# Minibinder substitutions against a GIY-YIG nuclease family protein

The target was a GIY-YIG nuclease family protein from a Candidatus Aenigmatarchaeota archaeon, and the sequence used may represent one domain of it. The binder was a helical minibinder of 87 residues.

Target sequence: MGKGVYALIIKLDKEKTIPVGKLGFITFKPGFYVYAGSAMNSLEKRIQRHFSKTKALHWHIDYFLLHAKPLEARTLEKPKHWECRLARFLEKISDSFIPKFGSSDCKCKSHLFFFQKDPRKSKAFQRKFNNR

Starting binder: QIDDPDILDMLEANGVDYKDKKAVKAFLKKFLGKYNEKQAIKQIGKAMKENGVDADAQEKTKKEYKKYMKSLKKAYKKLKKEEAAQQ

In silico complex, binder last:
């Protein structure tokens, strides 16, 4: 159980040019990244897979995570269409994004967003995932 | 005339306007010349090995990437042929 959407918080320590599947080689700035995703079977298993190192590469995020460290994930128990809503929210508060990253099947500009500062310290980010 | 969604996504991710055929041709020429299949496979393989990805998953990933490189070469050759026909 546990269907929903998530924001995966990731740290990249050094600038790197990474081959990202069919997107080709993309240069990533050092800093923090947030990836917006969904899981329609199990959020826990999907998030655990992102932290696993022994997996085949299926998604764009899999290539990035070979070089960047996943720190934690924040979840919302919402239907699948909330993935793009979360992505649009992250776009508004982020410093930049990687075009077409993880968004081949949707109208969103991206599902991977760059932050110079740790997004967990952002009030806007905190409020999105607090359930008060 | 590029309608492959994977190639269109790649172009957008790299800031290349798919409607500008000259820009697309230049990008593909540079990419295929500098980031060739051998270099890309080596880099991906090294990263997967360092992360403990098993050999079967590594081979599957390399095979899929080789197939994509072929499609990029075909797209590039088609653009060259179209440009030559317009002279």
């Amino acid at each position: 159980m546990g269907k929903g959407v998530y924001a995966l918080i990731i740290k990249l320590d050094k600038e790197k040019t990474i081959p990202v599947g069919k997107l080709g080689f993309i240069t990533f700035k050092p800093g923090f990244y947030v990836y917006a995703g969904s899981a329609m079977n199990s959020l826990e298993k999907r998030i655990q897979r992102h932290f696993s190192k022994t997996k085949a590469l299926h998604w764009h995020i899999d290539y990035f995570l070979l070089h960047a460290k996943p720190l934690e994930a924040r979840t919302l128990e919402k239907p699948k269409h909330w993935e793009c809503r979360l992505a649009r929210f992250l776009e508004k508060i982020s410093d930049s994004f990687i075009p077409k990253f993880g968004s081949s099947d949707c109208k969103c500009k991206s599902h991977l967003f760059f932050f110079q500062k740790d997004p967990r310290k952002s009030k806007a980010f905190q409020r999105k995932f607090n359930n008060r | 005339q590029i309608d492959d969604p994977d190639i269109l996504d790649m172009l957008e991710a790299n800031g290349v306007d798919y409607k500008d055929k000259k820009a697309v041709k230049a990008f593909l020429k540079k990419f295929l010349g500098k980031y060739n299949e051998k270099q890309a496979i080596k880099q991906i393989g090294k990263a997967m090995k360092e992360n403990g990805v098993d050999a079967d998953a590594q081979e599957k990933t390399k095979k899929e990437y080789k197939k994509y490189m072929k499609s990029l070469k075909k797209a590039y050759k088609k653009l060259k042929k179209e440009e030559a026909a317009q002279q």

The site on the target included a run of strand and loop residues from E15 to T27, loop residues K53 to L57, a helical patch of Y63, L65, L66 and H67, and another loop from I98 to K100. It mixed hydrophobic side chains, lysines and accessible backbone. All structures and binding effects described here were computed, and none was measured. Substitutions always refer to the binder.

## Round 1: D6→Y + M10→F + Y35→N

This variant ranked worse than the starting design, the initial lead. In that design, binder D6 formed a salt bridge with target K22, while M10 rested on target L23 and Y35 on target F25. The substitutions removed a charge, put bulky rings on the first helix and shortened a loop side chain. No reliable pose emerged, so the loss could not be traced to any one change.

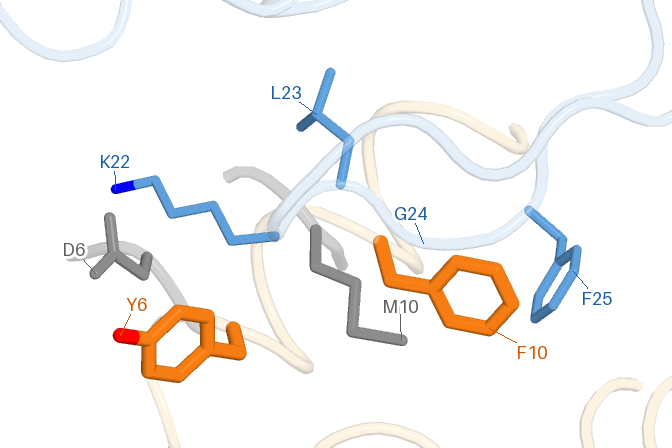
D6→Y and M10→F near target K22, L23, G24 and F25, with old side chains in gray, new ones in orange and target residues in blue. Throughout, dashed lines are the polar contacts of just the one model drawn; some don't hold up in repeat predictions, and the text doesn't count them.

## Round 2: A40→G + T61→S

Predicted affinity stayed about level, and the starting design was kept. Binder A40, in the third helix, had touched target F25, and T61, in the fourth, had lain against target L57 and Y63. Each substitution removed a methyl group. The variant's placement was uncertain, leaving it unclear whether those contacts survived.

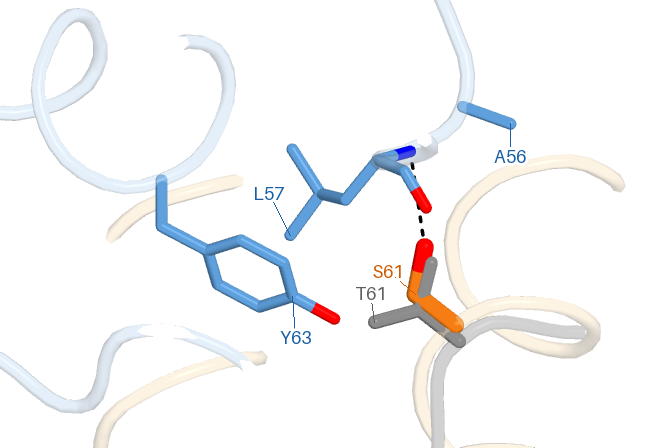
T61→S with target A56, L57 and Y63.

## Round 3: A13→V + F31→V

The pair was predicted to diminish binding. Binder A13 had met target L23, and F31, in the second helix, had covered target G24 and F25. Valine added bulk at the first position and removed a ring at the second, and its branched side chain suits helices less well than alanine. Any of these could have mattered, but no dependable complex was available to distinguish them.

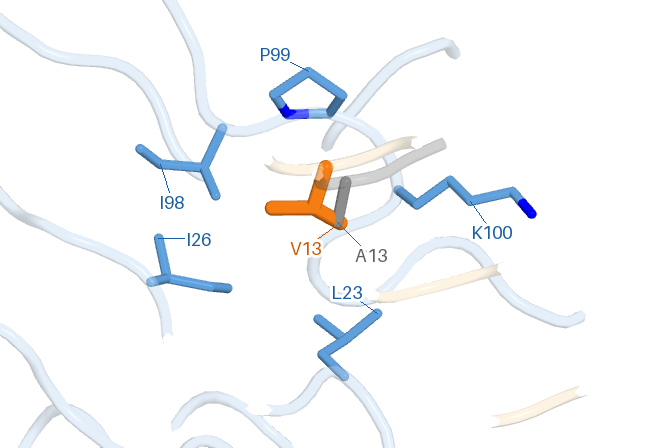
A13→V with target L23, I26, I98, P99 and K100.

## Round 4: M10→S + M69→F

This design ranked better and became the current lead. Binder S10 kept the contact that methionine had made with target L23 and added a hydrogen bond to its backbone. In the fourth helix, M69 had lacked a steady partner, whereas F69 lay against target F25.

The unchanged binder Y65 also began to contact target P19 and to hydrogen-bond with the backbone of P19 and G21. A small polar residue beside the backbone and a ring beside F25 may together have seated the binder more closely, though their contributions were not separated.

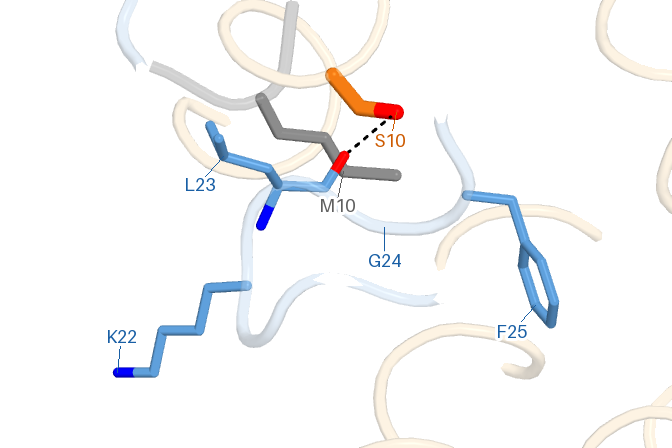
M10→S with target K22, L23, G24 and F25.

## Round 5: D6→E + N14→F + A57→I

Predicted affinity fell sharply. In the current lead, binder D6 touched target K22, A57 touched target A56, and N14, in the first helix, hydrogen-bonded to the backbone of target F25. Phenylalanine has no polar side-chain group to make such a bond, which offered one possible explanation. The model could not place the variant with confidence, and the other substitutions may have contributed.

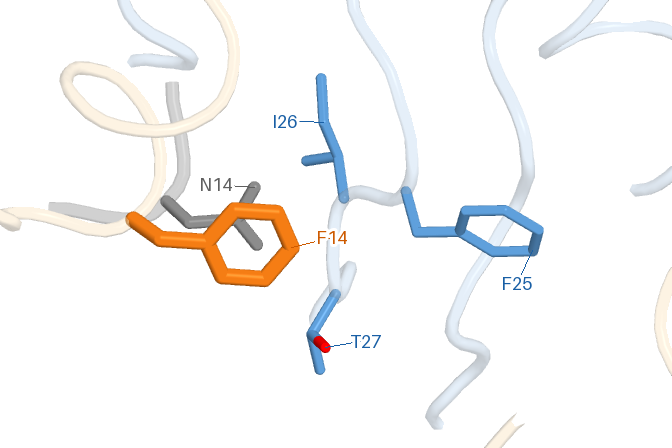
N14→F with target F25, I26 and T27.

## Round 6: Y35→W + A47→Q + T61→D

The combination came out behind in the prediction. Binder Y35 had contacted target T17 and F25, A47 in the third helix had only grazed target L66 and H67, and T61 had rested on target Y63. Larger side chains at 35 and 47, or a charge beside the ring of Y63, might have fitted poorly. The binding geometry was too uncertain to tell.

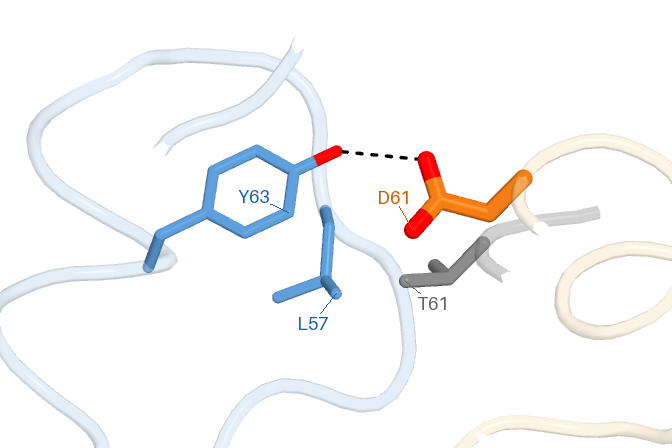
T61→D with target L57 and Y63.

## Round 7: N14→G + Y35→R

This variant ranked far worse than the current lead and yielded no trustworthy pose. Glycine removed the binder amide that had bonded to the backbone of target F25, and it also tends to loosen helices. Arginine replaced the ring lying on target T17 and F25 with a flexible, charged chain. Either change could have been costly.

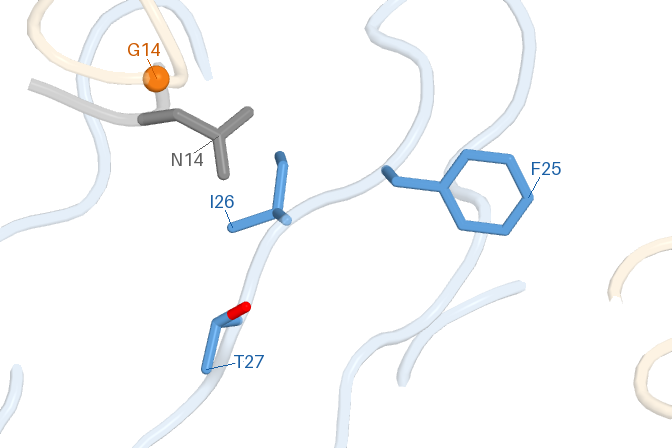
N14→G with target F25, I26 and T27.

## Round 8: N14→S + Y65→R

A large drop in predicted affinity followed. Binder Y65 had contacted target P19 and Y63 and hydrogen-bonded to the backbone of P19, V20 and G21, a role arginine might not reproduce. Serine at 14 was still polar, but perhaps too short to reach the backbone of target F25. Both explanations remained tentative because the variant had no well-defined position on the target.

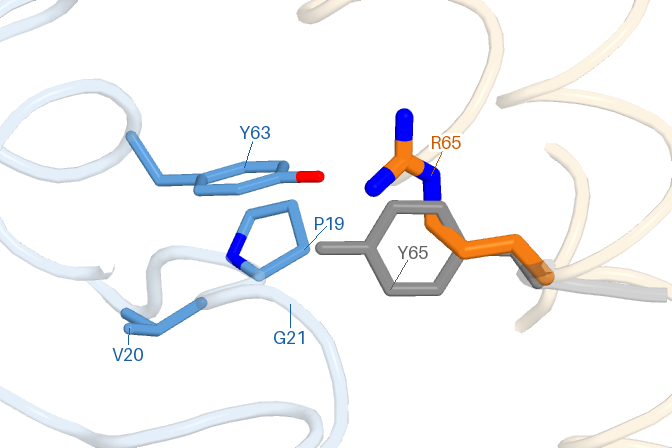
Y65→R, with the variant laid onto the earlier design's pose, beside target P19, V20, G21 and Y63.

## Round 9: A47→Q

On its own, this substitution ranked worse. Binder A47 had made only glancing contact with target L66 and H67, and the longer glutamine settled against H67. The firmer contact did not explain the loss, although a polar side chain may be harder to accommodate than alanine beside this helical patch. The result suggested that A47→Q had contributed to the decline in round 6.

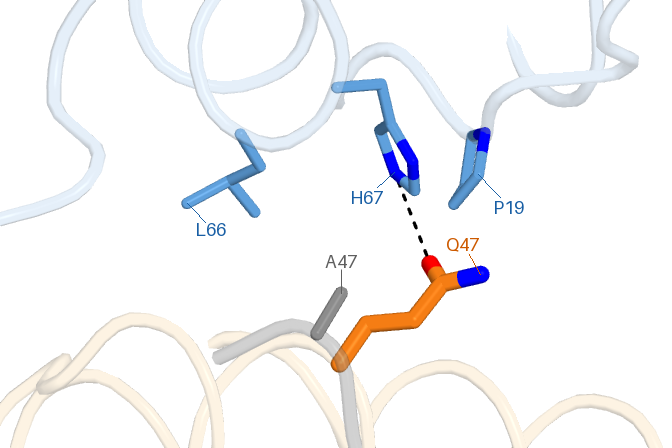
A47→Q with target P19, L66 and H67.

## Round 10: N14→M + Y68→T

The pair came out far behind in the prediction, with no credible arrangement of the complex. Methionine could not reproduce the hydrogen bond from binder N14 to the backbone of target F25, and threonine removed the fourth-helix ring that had lain over target G24. Phenylalanine, glycine, serine and methionine at 14 had now all accompanied large predicted losses. This implicated the asparagine, although it was never replaced alone.

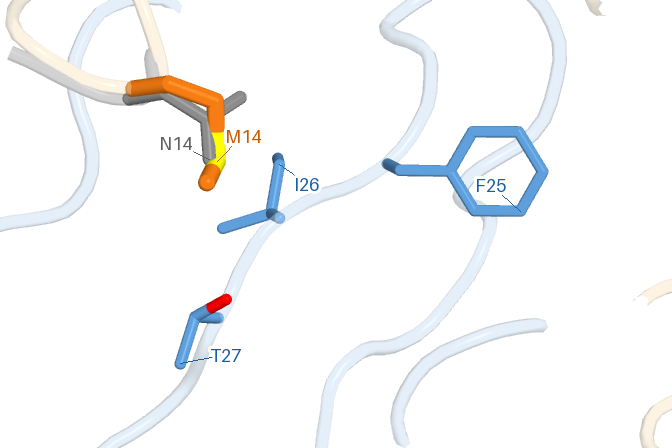
N14→M with target F25, I26 and T27.

## Round 11: F31→H

Predicted binding was essentially unchanged, and the current lead retained F31. Histidine lay against target F25 as phenylalanine had. A flat ring therefore appeared sufficient at this binder position, even when it was smaller and more polar.

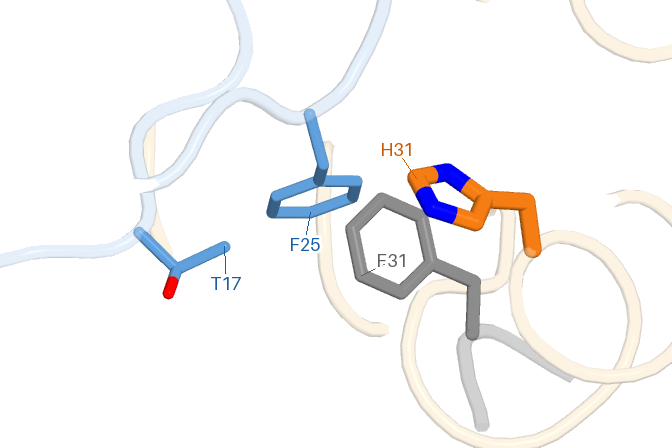
F31→H with target T17 and F25.

## Round 12: E64→M

This substitution was predicted to boost binding and was carried forward. Binder E64, in the fourth helix, had hydrogen-bonded to target Y63. Methionine gave up that bond and lay along target G21 and K22. Glycine leaves the backbone exposed and lysine has a long hydrocarbon stem, so a flexible nonpolar chain plausibly suited this surface better than a carboxylate, which is costly to strip of water.

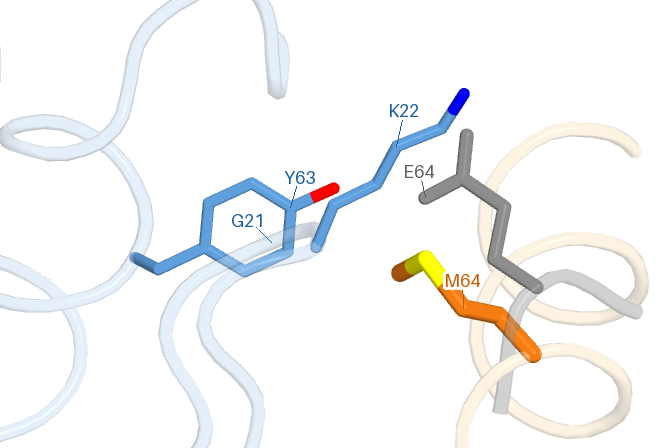
E64→M with target G21, K22 and Y63.

## Round 13: D9→N + Y65→H + Y68→Q

Predicted affinity rose, and all three substitutions entered the current lead. Binder H65 stayed against target P19 and G21 but lost tyrosine's contact with Y63 and its hydrogen bonds to the backbone of V20 and G21. Binder Q68 now bonded to the G21 backbone, keeping the contact Y68 had made with target F25 but not the one with G24.

In the first helix, N9 touched target L23 instead of pairing with target K100 as D9 had, and binder E12 took over the salt bridge. Binder S10 now bonded to target L23 through its own backbone and also reached the backbone of F25. Neighbours thus appeared to take up the roles that were lost, and no single substitution could be credited.

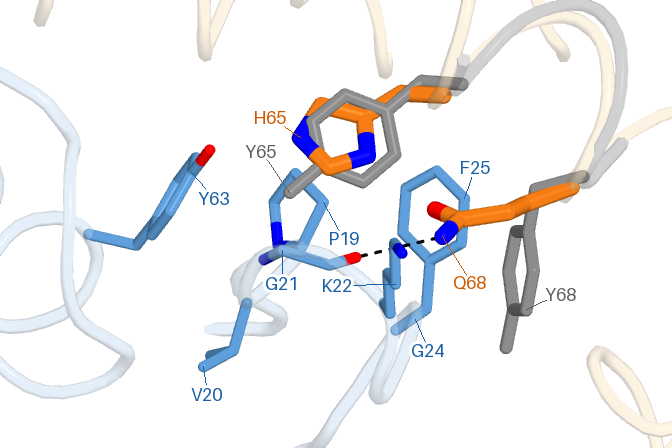
Y65→H and Y68→Q with target P19, V20, G21, K22, G24, F25 and Y63.

## Round 14: Y35→N + A57→E

The variant came out ahead in the prediction and replaced the current lead. Binder N35 preserved the contact tyrosine had made with target T17. In the fourth helix, A57 no longer had a steady partner, but E57 lay against target L57 and hydrogen-bonded to its backbone. This new link was a plausible source of the gain, though it was not tested alone. Y35→N had also been part of the round 1 loss, so its effect could not be read from either combination.

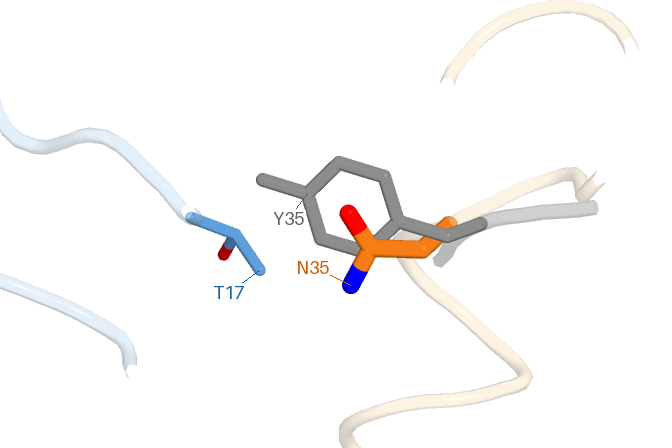
Y35→N with target T17.

## Round 15: Q43→D + I44→A + N51→A

These third-helix substitutions ranked worse. Binder D43 formed a salt bridge with target K16, where glutamine had made no lasting contact, and A44 still touched target P19. Binder A51 kept its contact and backbone hydrogen bond with target K55 but no longer reached L66.

Elsewhere, binder I41 met target F25 and A47 met L66, while N35, T61 and M64 lost contact with target T17, L57 and Y63, respectively. The binder seemed to have shifted, giving up more than the salt bridge supplied.

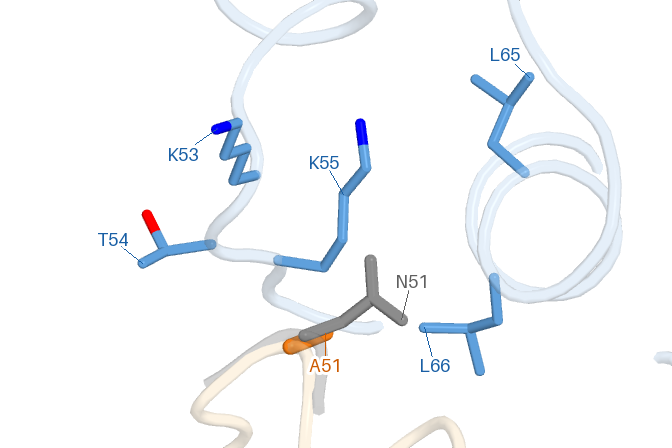
N51→A with target K53, T54, K55, L65 and L66.

## Round 16: L32→F + Q43→D

The pair was predicted to diminish binding, and the current lead stood. Neither leucine nor phenylalanine at 32, in the second helix, engaged the target steadily. Binder D43 again paired with target K16, and again N35 left target T17 and M64 left Y63. Binder H65 gained target Y63 but lost F25. The recurring losses suggested that the salt bridge drew the binder away from a better fit, although Q43→D was never isolated.

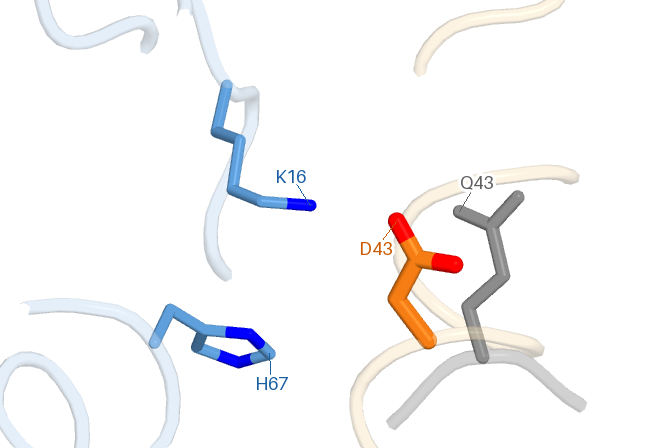
Q43→D with target K16 and H67.

## The final design

The round 14 design was the best overall. It ranked far better than the start and had a confidently predicted interface, carrying D9→N + M10→S + Y35→N + A57→E + E64→M + Y65→H + Y68→Q + M69→F.

Final binder: QIDDPDILNSLEANGVDYKDKKAVKAFLKKFLGKNNEKQAIKQIGKAMKENGVDADEQEKTKKMHKKQFKSLKKAYKKLKKEEAAQQ

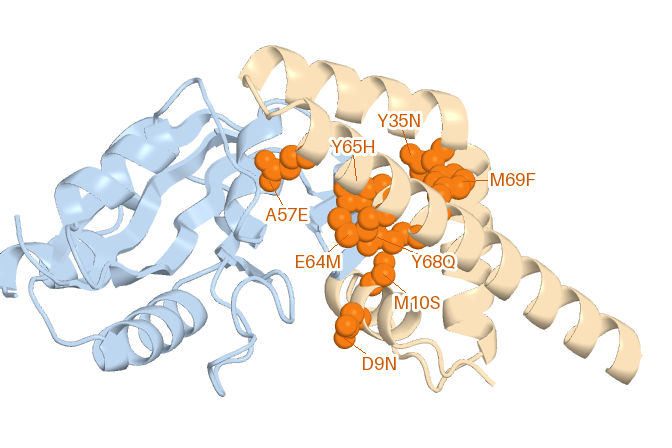
The whole final complex, with the target in pale blue, the binder in pale orange and side chains that differ from the start as orange spheres.

## What the predictions favor for this target

The predictions favored polar groups facing the target's exposed backbone. Binder S10 bonded to L23 and F25, N14 to F25 and T27, Q68 to G21, and E57 to L57, while the backbone of N51 paired with that of K55. Binder E12 supplied the salt bridge to target K100.

Around these bonds, the models favored rings and nonpolar chains. Target F25 was covered by binder F31, H65, Q68 and F69, with histidine tolerated at 31. Binder I44 and H65 met target P19, and M48, V53 and T61 surrounded target L57. A small A13 lay against target I26, and methionine outperformed glutamate at 64, beside target G21 and Y63.

The predictions argued against glutamine at 47 and, on evidence from combined substitutions only, against replacing N14 or placing aspartate at 43. An added salt bridge did not ensure better predicted binding when contacts elsewhere were lost.